# Recognition of a DUF2007 domain by a nanobody

The starting design is a nanobody modelled against a DUF2007 domain-containing protein from Alphaproteobacteria. All structures and binding changes described here are computed, not measured in a laboratory.

Target sequence: MREILRTNDAVLISYAASLLEDAGIHHAVFDANMSVVEGSLGILPRRLMVEDEKATRAERLLAEAGIGQ

Starting nanobody: QVQLQESGGGLVQPGGSLRLSCAASGRIGSKYLSSWFRQAPGKEREFVATANSKIDHTFYADSVQGRFTVSRDNAKNTVYLQMNSLKPEDTAVYYCAIGELTSIYSTEYYWGQGTQVTVSS

Predicted complex (target, then binder):
Amino acid sequence: MREILRTNDAVLISYAASLLEDAGIHHAVFDANMSVVEGSLGILPRRLMVEDEKATRAERLLAEAGIGQ
Amino acid sequence: QVQLQESGGGLVQPGGSLRLSCAASGRIGSKYLSSWFRQAPGKEREFVATANSKIDHTFYADSVQGRFTVSRDNAKNTVYLQMNSLKPEDTAVYYCAIGELTSIYSTEYYWGQGTQVTVSS
Repeated sequence: MREILRTNDAVLISYAASLLEDAGIHHAVFDANMSVVEGSLGILPRRLMVEDEKATRAERLLAEAGIGQ
Repeated sequence: QVQLQESGGGLVQPGGSLRLSCAASGRIGSKYLSSWFRQAPGKEREFVATANSKIDHTFYADSVQGRFTVSRDNAKNTVYLQMNSLKPEDTAVYYCAIGELTSIYSTEYYWGQGTQVTVSS
């Protein structure tokens, strides 16, 4: 899987995921590695991940929406 | 730099409808999300709906999908939330927010002051 978006904005992550969902692109949202830091103040970024084969199409969809450029 | 003002809130019976407006003034970039949030007494603020400035794509929280519609009037720099089939659990202060998409790592947010929606029999 390949990272196509990283942000601490939960709305932006959910919105971008909805774009991929509507396009039929399988995706996952990962938090940053939290196992190393206890007591984080909720500043850790989220990562939107797609299959490597879909990454170029996914990035194009986000770019058309004004995301990731 | 951006100022947002919500309007259209009020008291309505279950099953009724309301339309909220959010007028934006000041300077806004060309890439942004127009979002609605709500906060009921004693609860955390929750996401409701989002529209995009560049494309015709909208996204809704599951709790409002099919009942609420977000739309934009670019000429008036205004975003709307049409709320149909209202339920008592929709009672909240509704906030408009604009998130400018300035980079892939950050979003600048501007918030309105809120408008009260009360759904009760």

Numbering runs sequentially along each chain, not by an antibody scheme. The binder's CDR2 lies along the target helix bearing Y15, while framework residues F37 and F47 cover target V11. CDR1 touches target Y15 and G66, and CDR3 reaches target D9, L12 and G68. Each variant is compared with the parent sequence, the best design so far.

## 1. H57I + F59I + L101V

Binder H57 and F59 lie against the target's Y15 helix, with H57 hydrogen-bonding to target D22. CDR3's L101 touches target L12. These edits make predicted binding weaker. I57 cannot bond to D22, I59 touches only Y15, and V101 leaves L12, so lost polar pairing and thinner packing may both contribute.

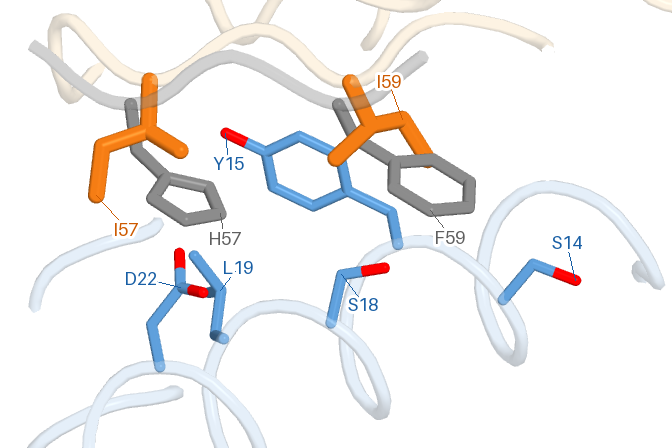
H57I and F59I beside target Y15 and D22, with old side chains gray, new ones orange and target residues blue. These views use one predicted model apiece and draw its polar contacts as dashes; some don't hold up in repeat predictions, and the text doesn't count them.

## 2. L33T + F59S + Y109D

Binder L33 and F59 rest on target Y15, and Y109 hydrogen-bonds to target D9. Given these edits, predicted binding drops sharply. No reliable pose emerges. Small polar residues probably cover Y15 poorly, and D109 would bring like charges together.

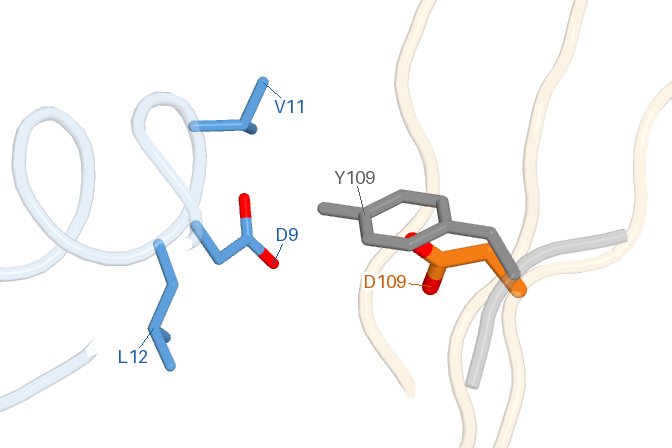
Y109D near target D9, overlaid on the parent's pose.

## 3. N52D + I104Q + Y105R

CDR2's N52 hydrogen-bonds to target Y15 and the A65 backbone. In CDR3, I104 touches target G68, and Y105 grazes R6 and T7. The computed verdict is greatly reduced binding. The placement is uncertain, but aspartate would lack asparagine's side-chain hydrogen-bond donor, and R105 might repel target R6.

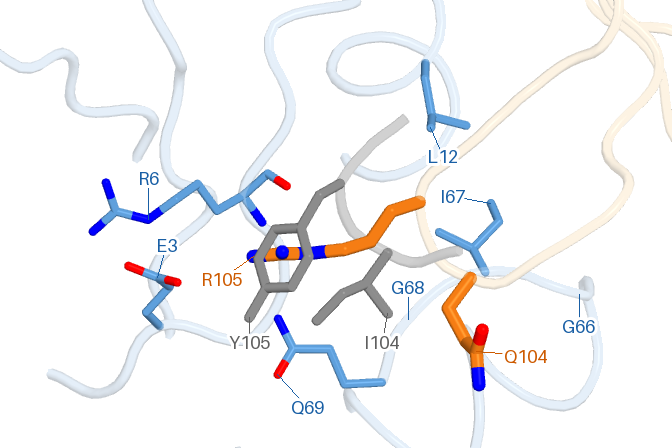
I104Q and Y105R with target R6 and G68.

## 4. G99K + I104V + E108F

In CDR3, G99 and E108 have no lasting target contact, while I104 touches target G68. Under these edits, predicted affinity moves upward. K99 forms a salt bridge with target D9 and lies against L12. V104 meets target L5, L12 and I67 and makes a backbone hydrogen bond to strand residue T7. F108 makes no steady contact. Charge pairing and a better-seated loop plausibly explain the gain, though no edit is isolated. This variant becomes the parent sequence.

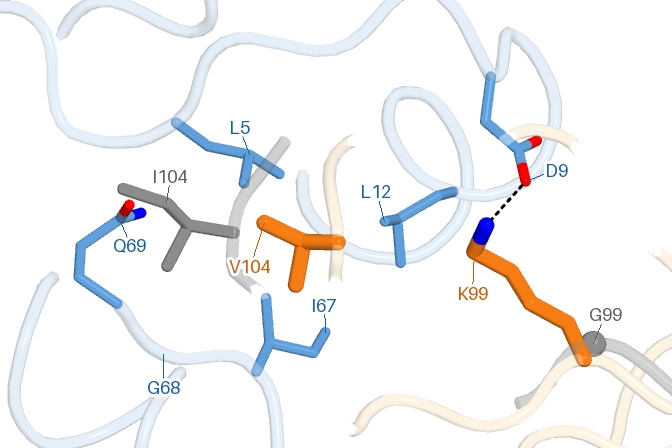
I104V and G99K with target L5, D9, L12 and I67.

## 5. K54R + F59Y + L101Y

Binder K54 touches target A65, F59 lies on the Y15 helix, and L101 now rests on target G66 and I67. This combination is predicted to disfavor binding. Y101 adds a hydrogen bond to the A65 backbone, but K99 loses target L12 and V104 loses I67. The larger ring may unsettle its CDR3 neighbors.

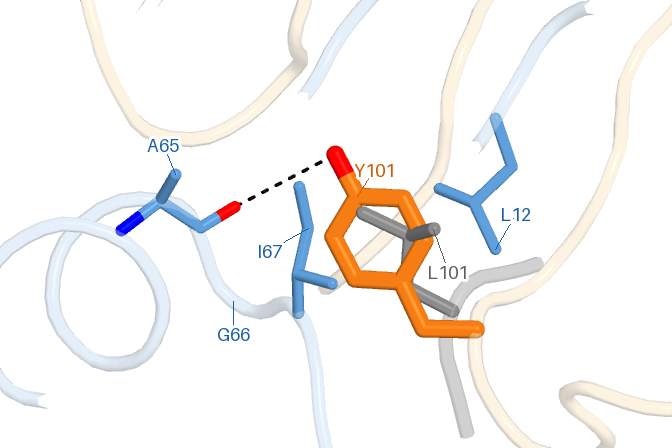
L101Y with target L12, A65, G66 and I67.

## 6. H57E + L101T + Y105N

Binder H57 hydrogen-bonds to target Y15 and D22, and L101 covers G66 and I67. Y105 lies against target R6 and bonds to Q69. The edits make predicted binding much weaker. With no dependable pose, repulsion between E57 and target D22 is only a plausible explanation.

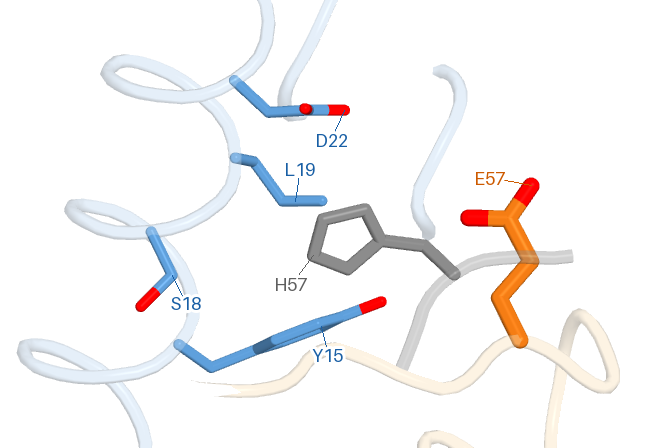
H57E with target Y15, S18, L19 and D22.

## 7. K31R + F59L + Y105G

CDR1's K31 touches target G66, F59 spans target S14, Y15 and S18, and Y105 contacts R6 and Q69. Given these edits, predicted binding rises. R31 hydrogen-bonds to the backbone of target G66 and G68, L59 retains S14 and Y15, and G105 gives up tyrosine's contacts. Arginine's multiple donors probably suit the exposed backbone of this glycine-rich loop, although credit belongs to the set. The parent sequence takes all three edits.

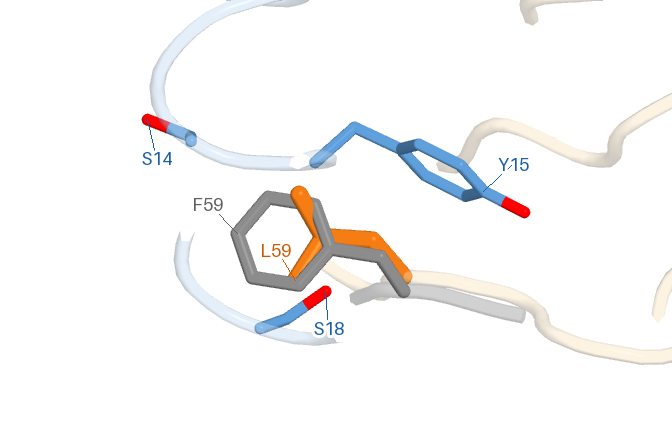
F59L with target S14, Y15 and S18.

## 8. L33Y + S35A + L59K

Binder L33 and L59 both touch target Y15, while S35 grazes V11. The computed verdict is sharply reduced binding. No pose is trustworthy. Tyrosine may crowd position 33, and lysine would put a charge where leucine provides nonpolar cover.

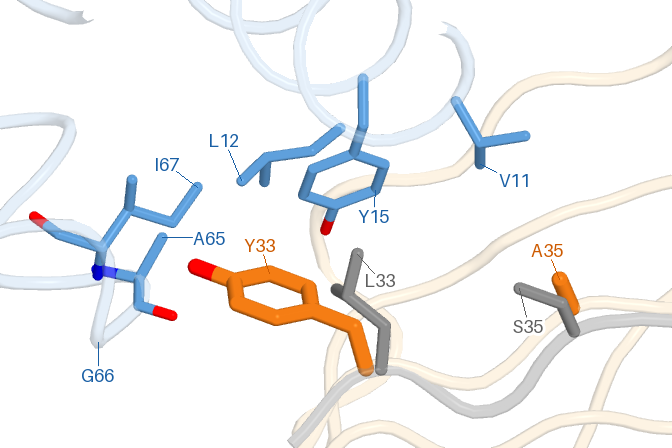
L33Y and S35A near target V11 and Y15, overlaid on the parent's pose.

## 9. R31T + L33I + T50K

Binder R31 bonds to the target's G66 loop, while L33 and T50 contact Y15. Under these edits, predicted affinity falls steeply. The complex has no well-defined arrangement. Threonine probably cannot match arginine's reach, and K50 may be too long for the space beside Y15.

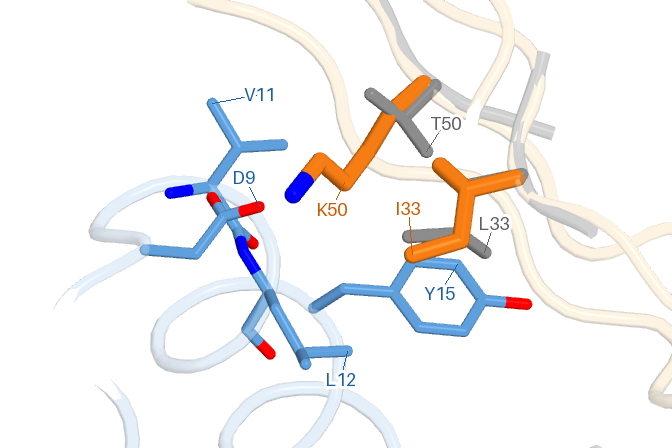
T50K and L33I near target V11 and Y15, overlaid on the parent's pose.

## 10. L59V + S106G + Y109S

Binder L59 touches target S14 and Y15, S106 grazes T7 and D9, and Y109 bonds to D9. In the model, these edits strongly disfavor binding. S109 loses D9, V59 trades S14 for S18, and framework F37 and F47 both release target V11. Removing the tyrosine may loosen this whole side of the interface.

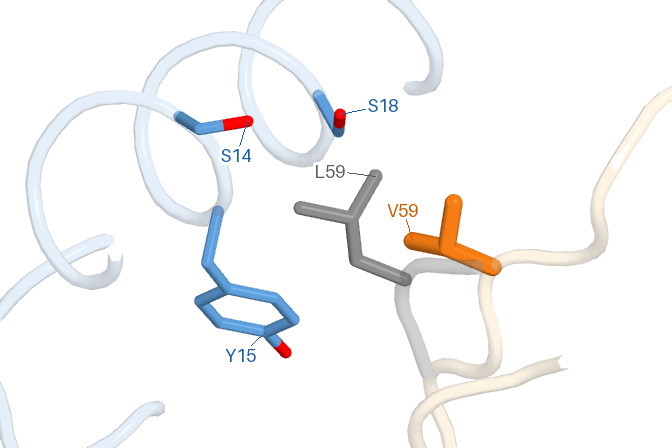
L59V with target S14, Y15 and S18.

## 11. T50F + I55M + T58W

In CDR2, T50 contacts target Y15, I55 covers L19 and A65, and T58 only brushes Y15. The edits make predicted binding far weaker. F50 reaches target V11, S14 and Y15, but the binder shifts, F37 loses V11, and neither M55 nor W58 holds a contact. The added bulk seems to displace existing packing.

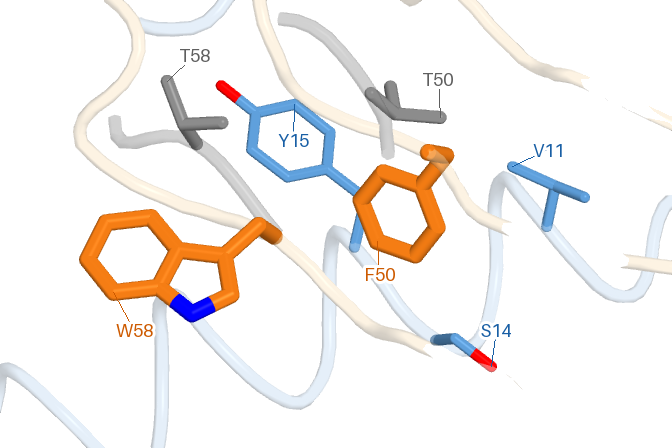
T50F and T58W with target V11, S14 and Y15.

## 12. L33V + H57D + L59M

All three original binder residues touch target Y15, and H57 also hydrogen-bonds to S18 and D22. Given these edits, predicted binding drops markedly. No credible pose results. D57 would face the acidic D22, and valine may be too short at position 33.

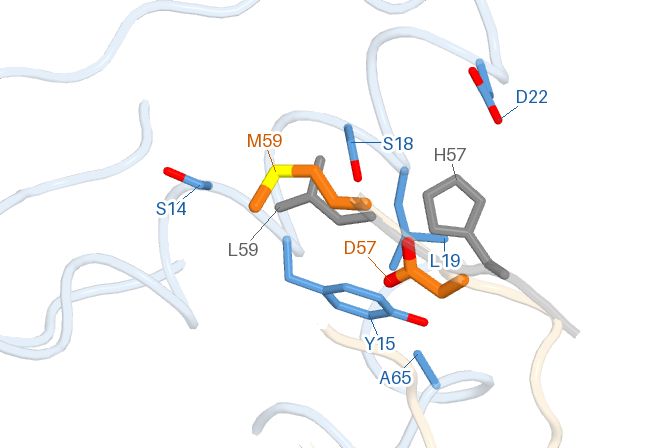
H57D and L59M near target Y15 and D22, overlaid on the parent's pose.

## 13. L33I + S35N + Y109E

Binder L33 rests on target Y15, S35 grazes V11, and Y109 bonds to D9. The computed verdict is much reduced binding. I33 leaves Y15, N35 still only grazes V11, and E109 has no stable contact. Leucine's shape appears to matter beyond its hydrophobicity, and glutamate is probably a poor neighbor for D9.

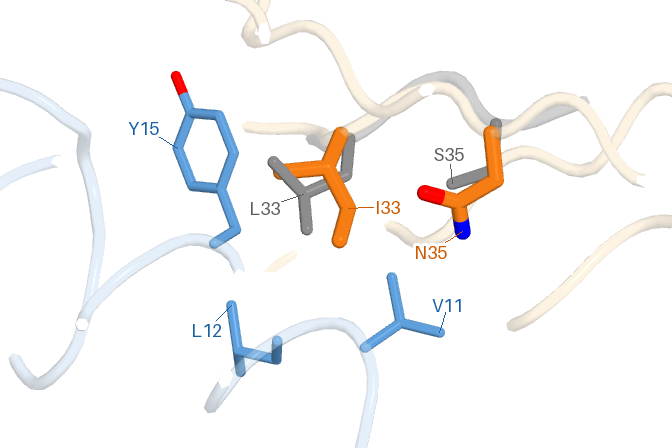
L33I and S35N with target V11, L12 and Y15.

## 14. R31N + L101Y + G105K

Binder R31 and L101 hold the target's G66 loop, while G105 skims R6, T7 and N8. Under these edits, predicted affinity moves downward. N31 loses arginine's hydrogen bonds, and K105 finds no partner. Y101 again bonds to the A65 backbone while K99 loses target L12, suggesting that the ring gains contacts at a neighbor's expense.

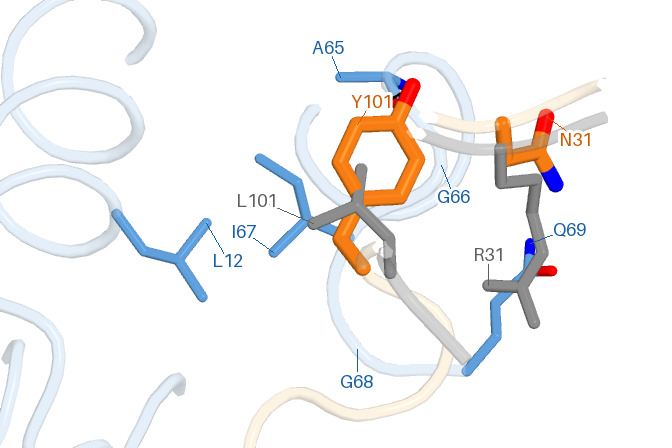
L101Y and R31N with target L12, A65 and G66.

## 15. R31K + T50N + H57R

Binder R31 bonds to the target's G66 and G68 backbone, T50 touches Y15, and H57 bonds to Y15, S18 and D22. This set is predicted to disfavor binding heavily. The pose is unresolved. Arginine could pair with D22, but may not fit where histidine's compact ring does.

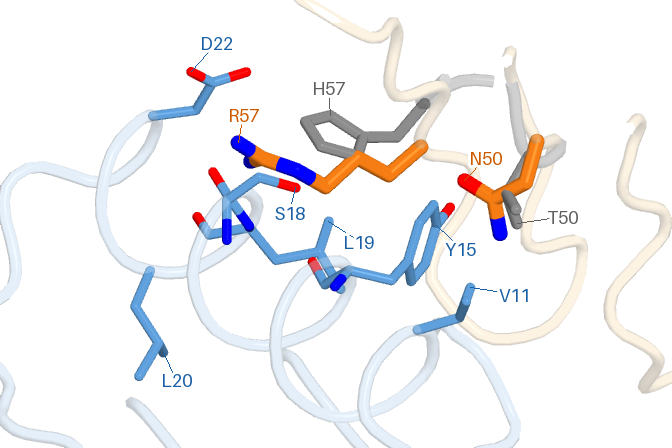
H57R and T50N near target Y15 and D22, overlaid on the parent's pose.

## 16. L101N + S106G + T107S

In CDR3, L101 covers target G66 and I67, S106 brushes T7 and D9, and T107 lies on N8 and D9. The edits make predicted binding weaker. None of the replacements keeps a steady contact, and V104 loses target L5 and its bond to T7. These side chains probably help seat the loop.

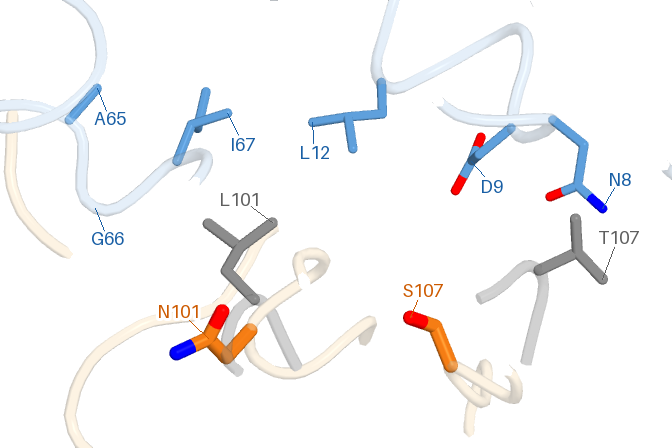
L101N and T107S with target N8, D9, G66 and I67.

## 17. H57K + L59V + T107R

Binder H57 and L59 lie along the target's Y15 helix, and T107 touches N8 and D9. Given these edits, predicted binding drops steeply. K57 forms a salt bridge with target D22, yet V59 loses S14, R107 makes no lasting contact, and V104 again releases L5 and T7. The new charge pair apparently cannot offset the lost fit.

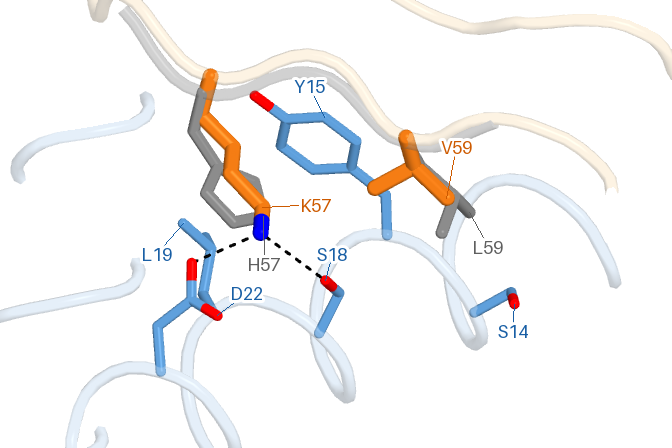
H57K and L59V with target S14, Y15 and D22.

## 18. K54T + L101N + T107V

Binder K54 touches target A65 and G66, L101 covers G66 and I67, and T107 meets N8 and D9. The computed verdict is reduced binding. T54 bonds to the target's E64 backbone, and V107 preserves threonine's packing. N101 again makes no steady contact while R31 loses its bond to G66, suggesting that leucine supports this corner.

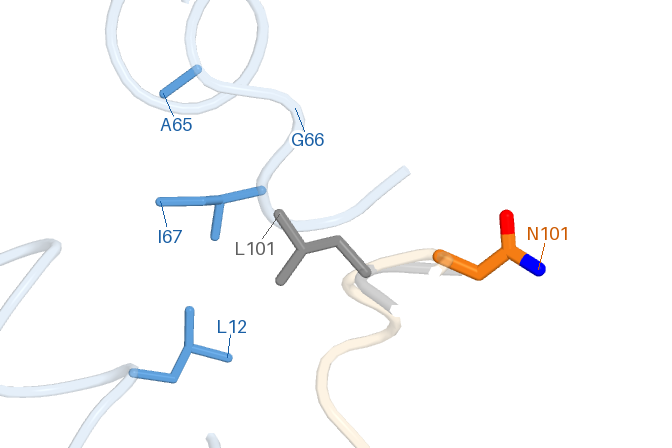
L101N with target L12, A65, G66 and I67.

## What the target wants from a binder

The best design is variant 7, carrying K31R + F59L + G99K + I104V + Y105G + E108F. It has a confidently modelled interface and is predicted to bind far better than the starting design.

Final sequence: QVQLQESGGGLVQPGGSLRLSCAASGRIGSRYLSSWFRQAPGKEREFVATANSKIDHTLYADSVQGRFTVSRDNAKNTVYLQMNSLKPEDTAVYYCAIKELTSVGSTFYYWGQGTQVTVSS

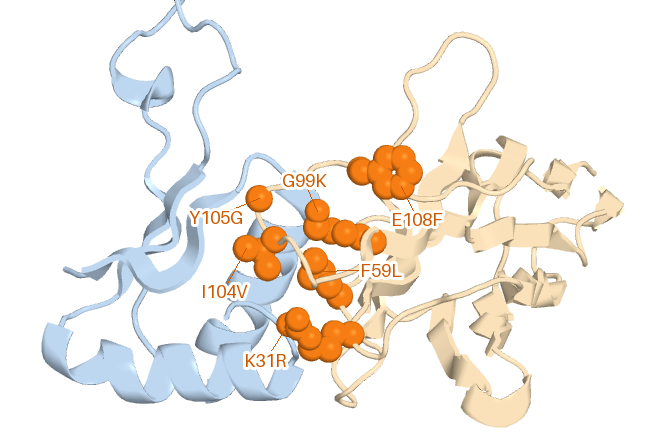
The final complex, with the target pale blue, the binder pale orange and side chains differing from the start as orange spheres.

Because edits come in groups, individual preferences remain inferences. The predictions favor close, moderately sized cover for target Y15 from binder L33, T50, N52 and L59, with H57 also bonding to S18 and D22. Aromatic F37 and F47 cover target V11, and aliphatic I55 covers L19 and A65.

Around target D9, they favor a positive K99, a hydrogen-bonding Y109 and a compact, branched T107. Hydrophobic V104 sits against target L5 and L12, while the G66 loop suits R31's hydrogen-bond donors and L101's nonpolar side chain.

The predictions disfavor acidic residues facing target D9 or D22, replacing binder L33 or H57, enlarging T50, and placing tyrosine or small polar residues at position 101. They also argue against adding a hydrogen bond or salt bridge at the cost of surrounding packing.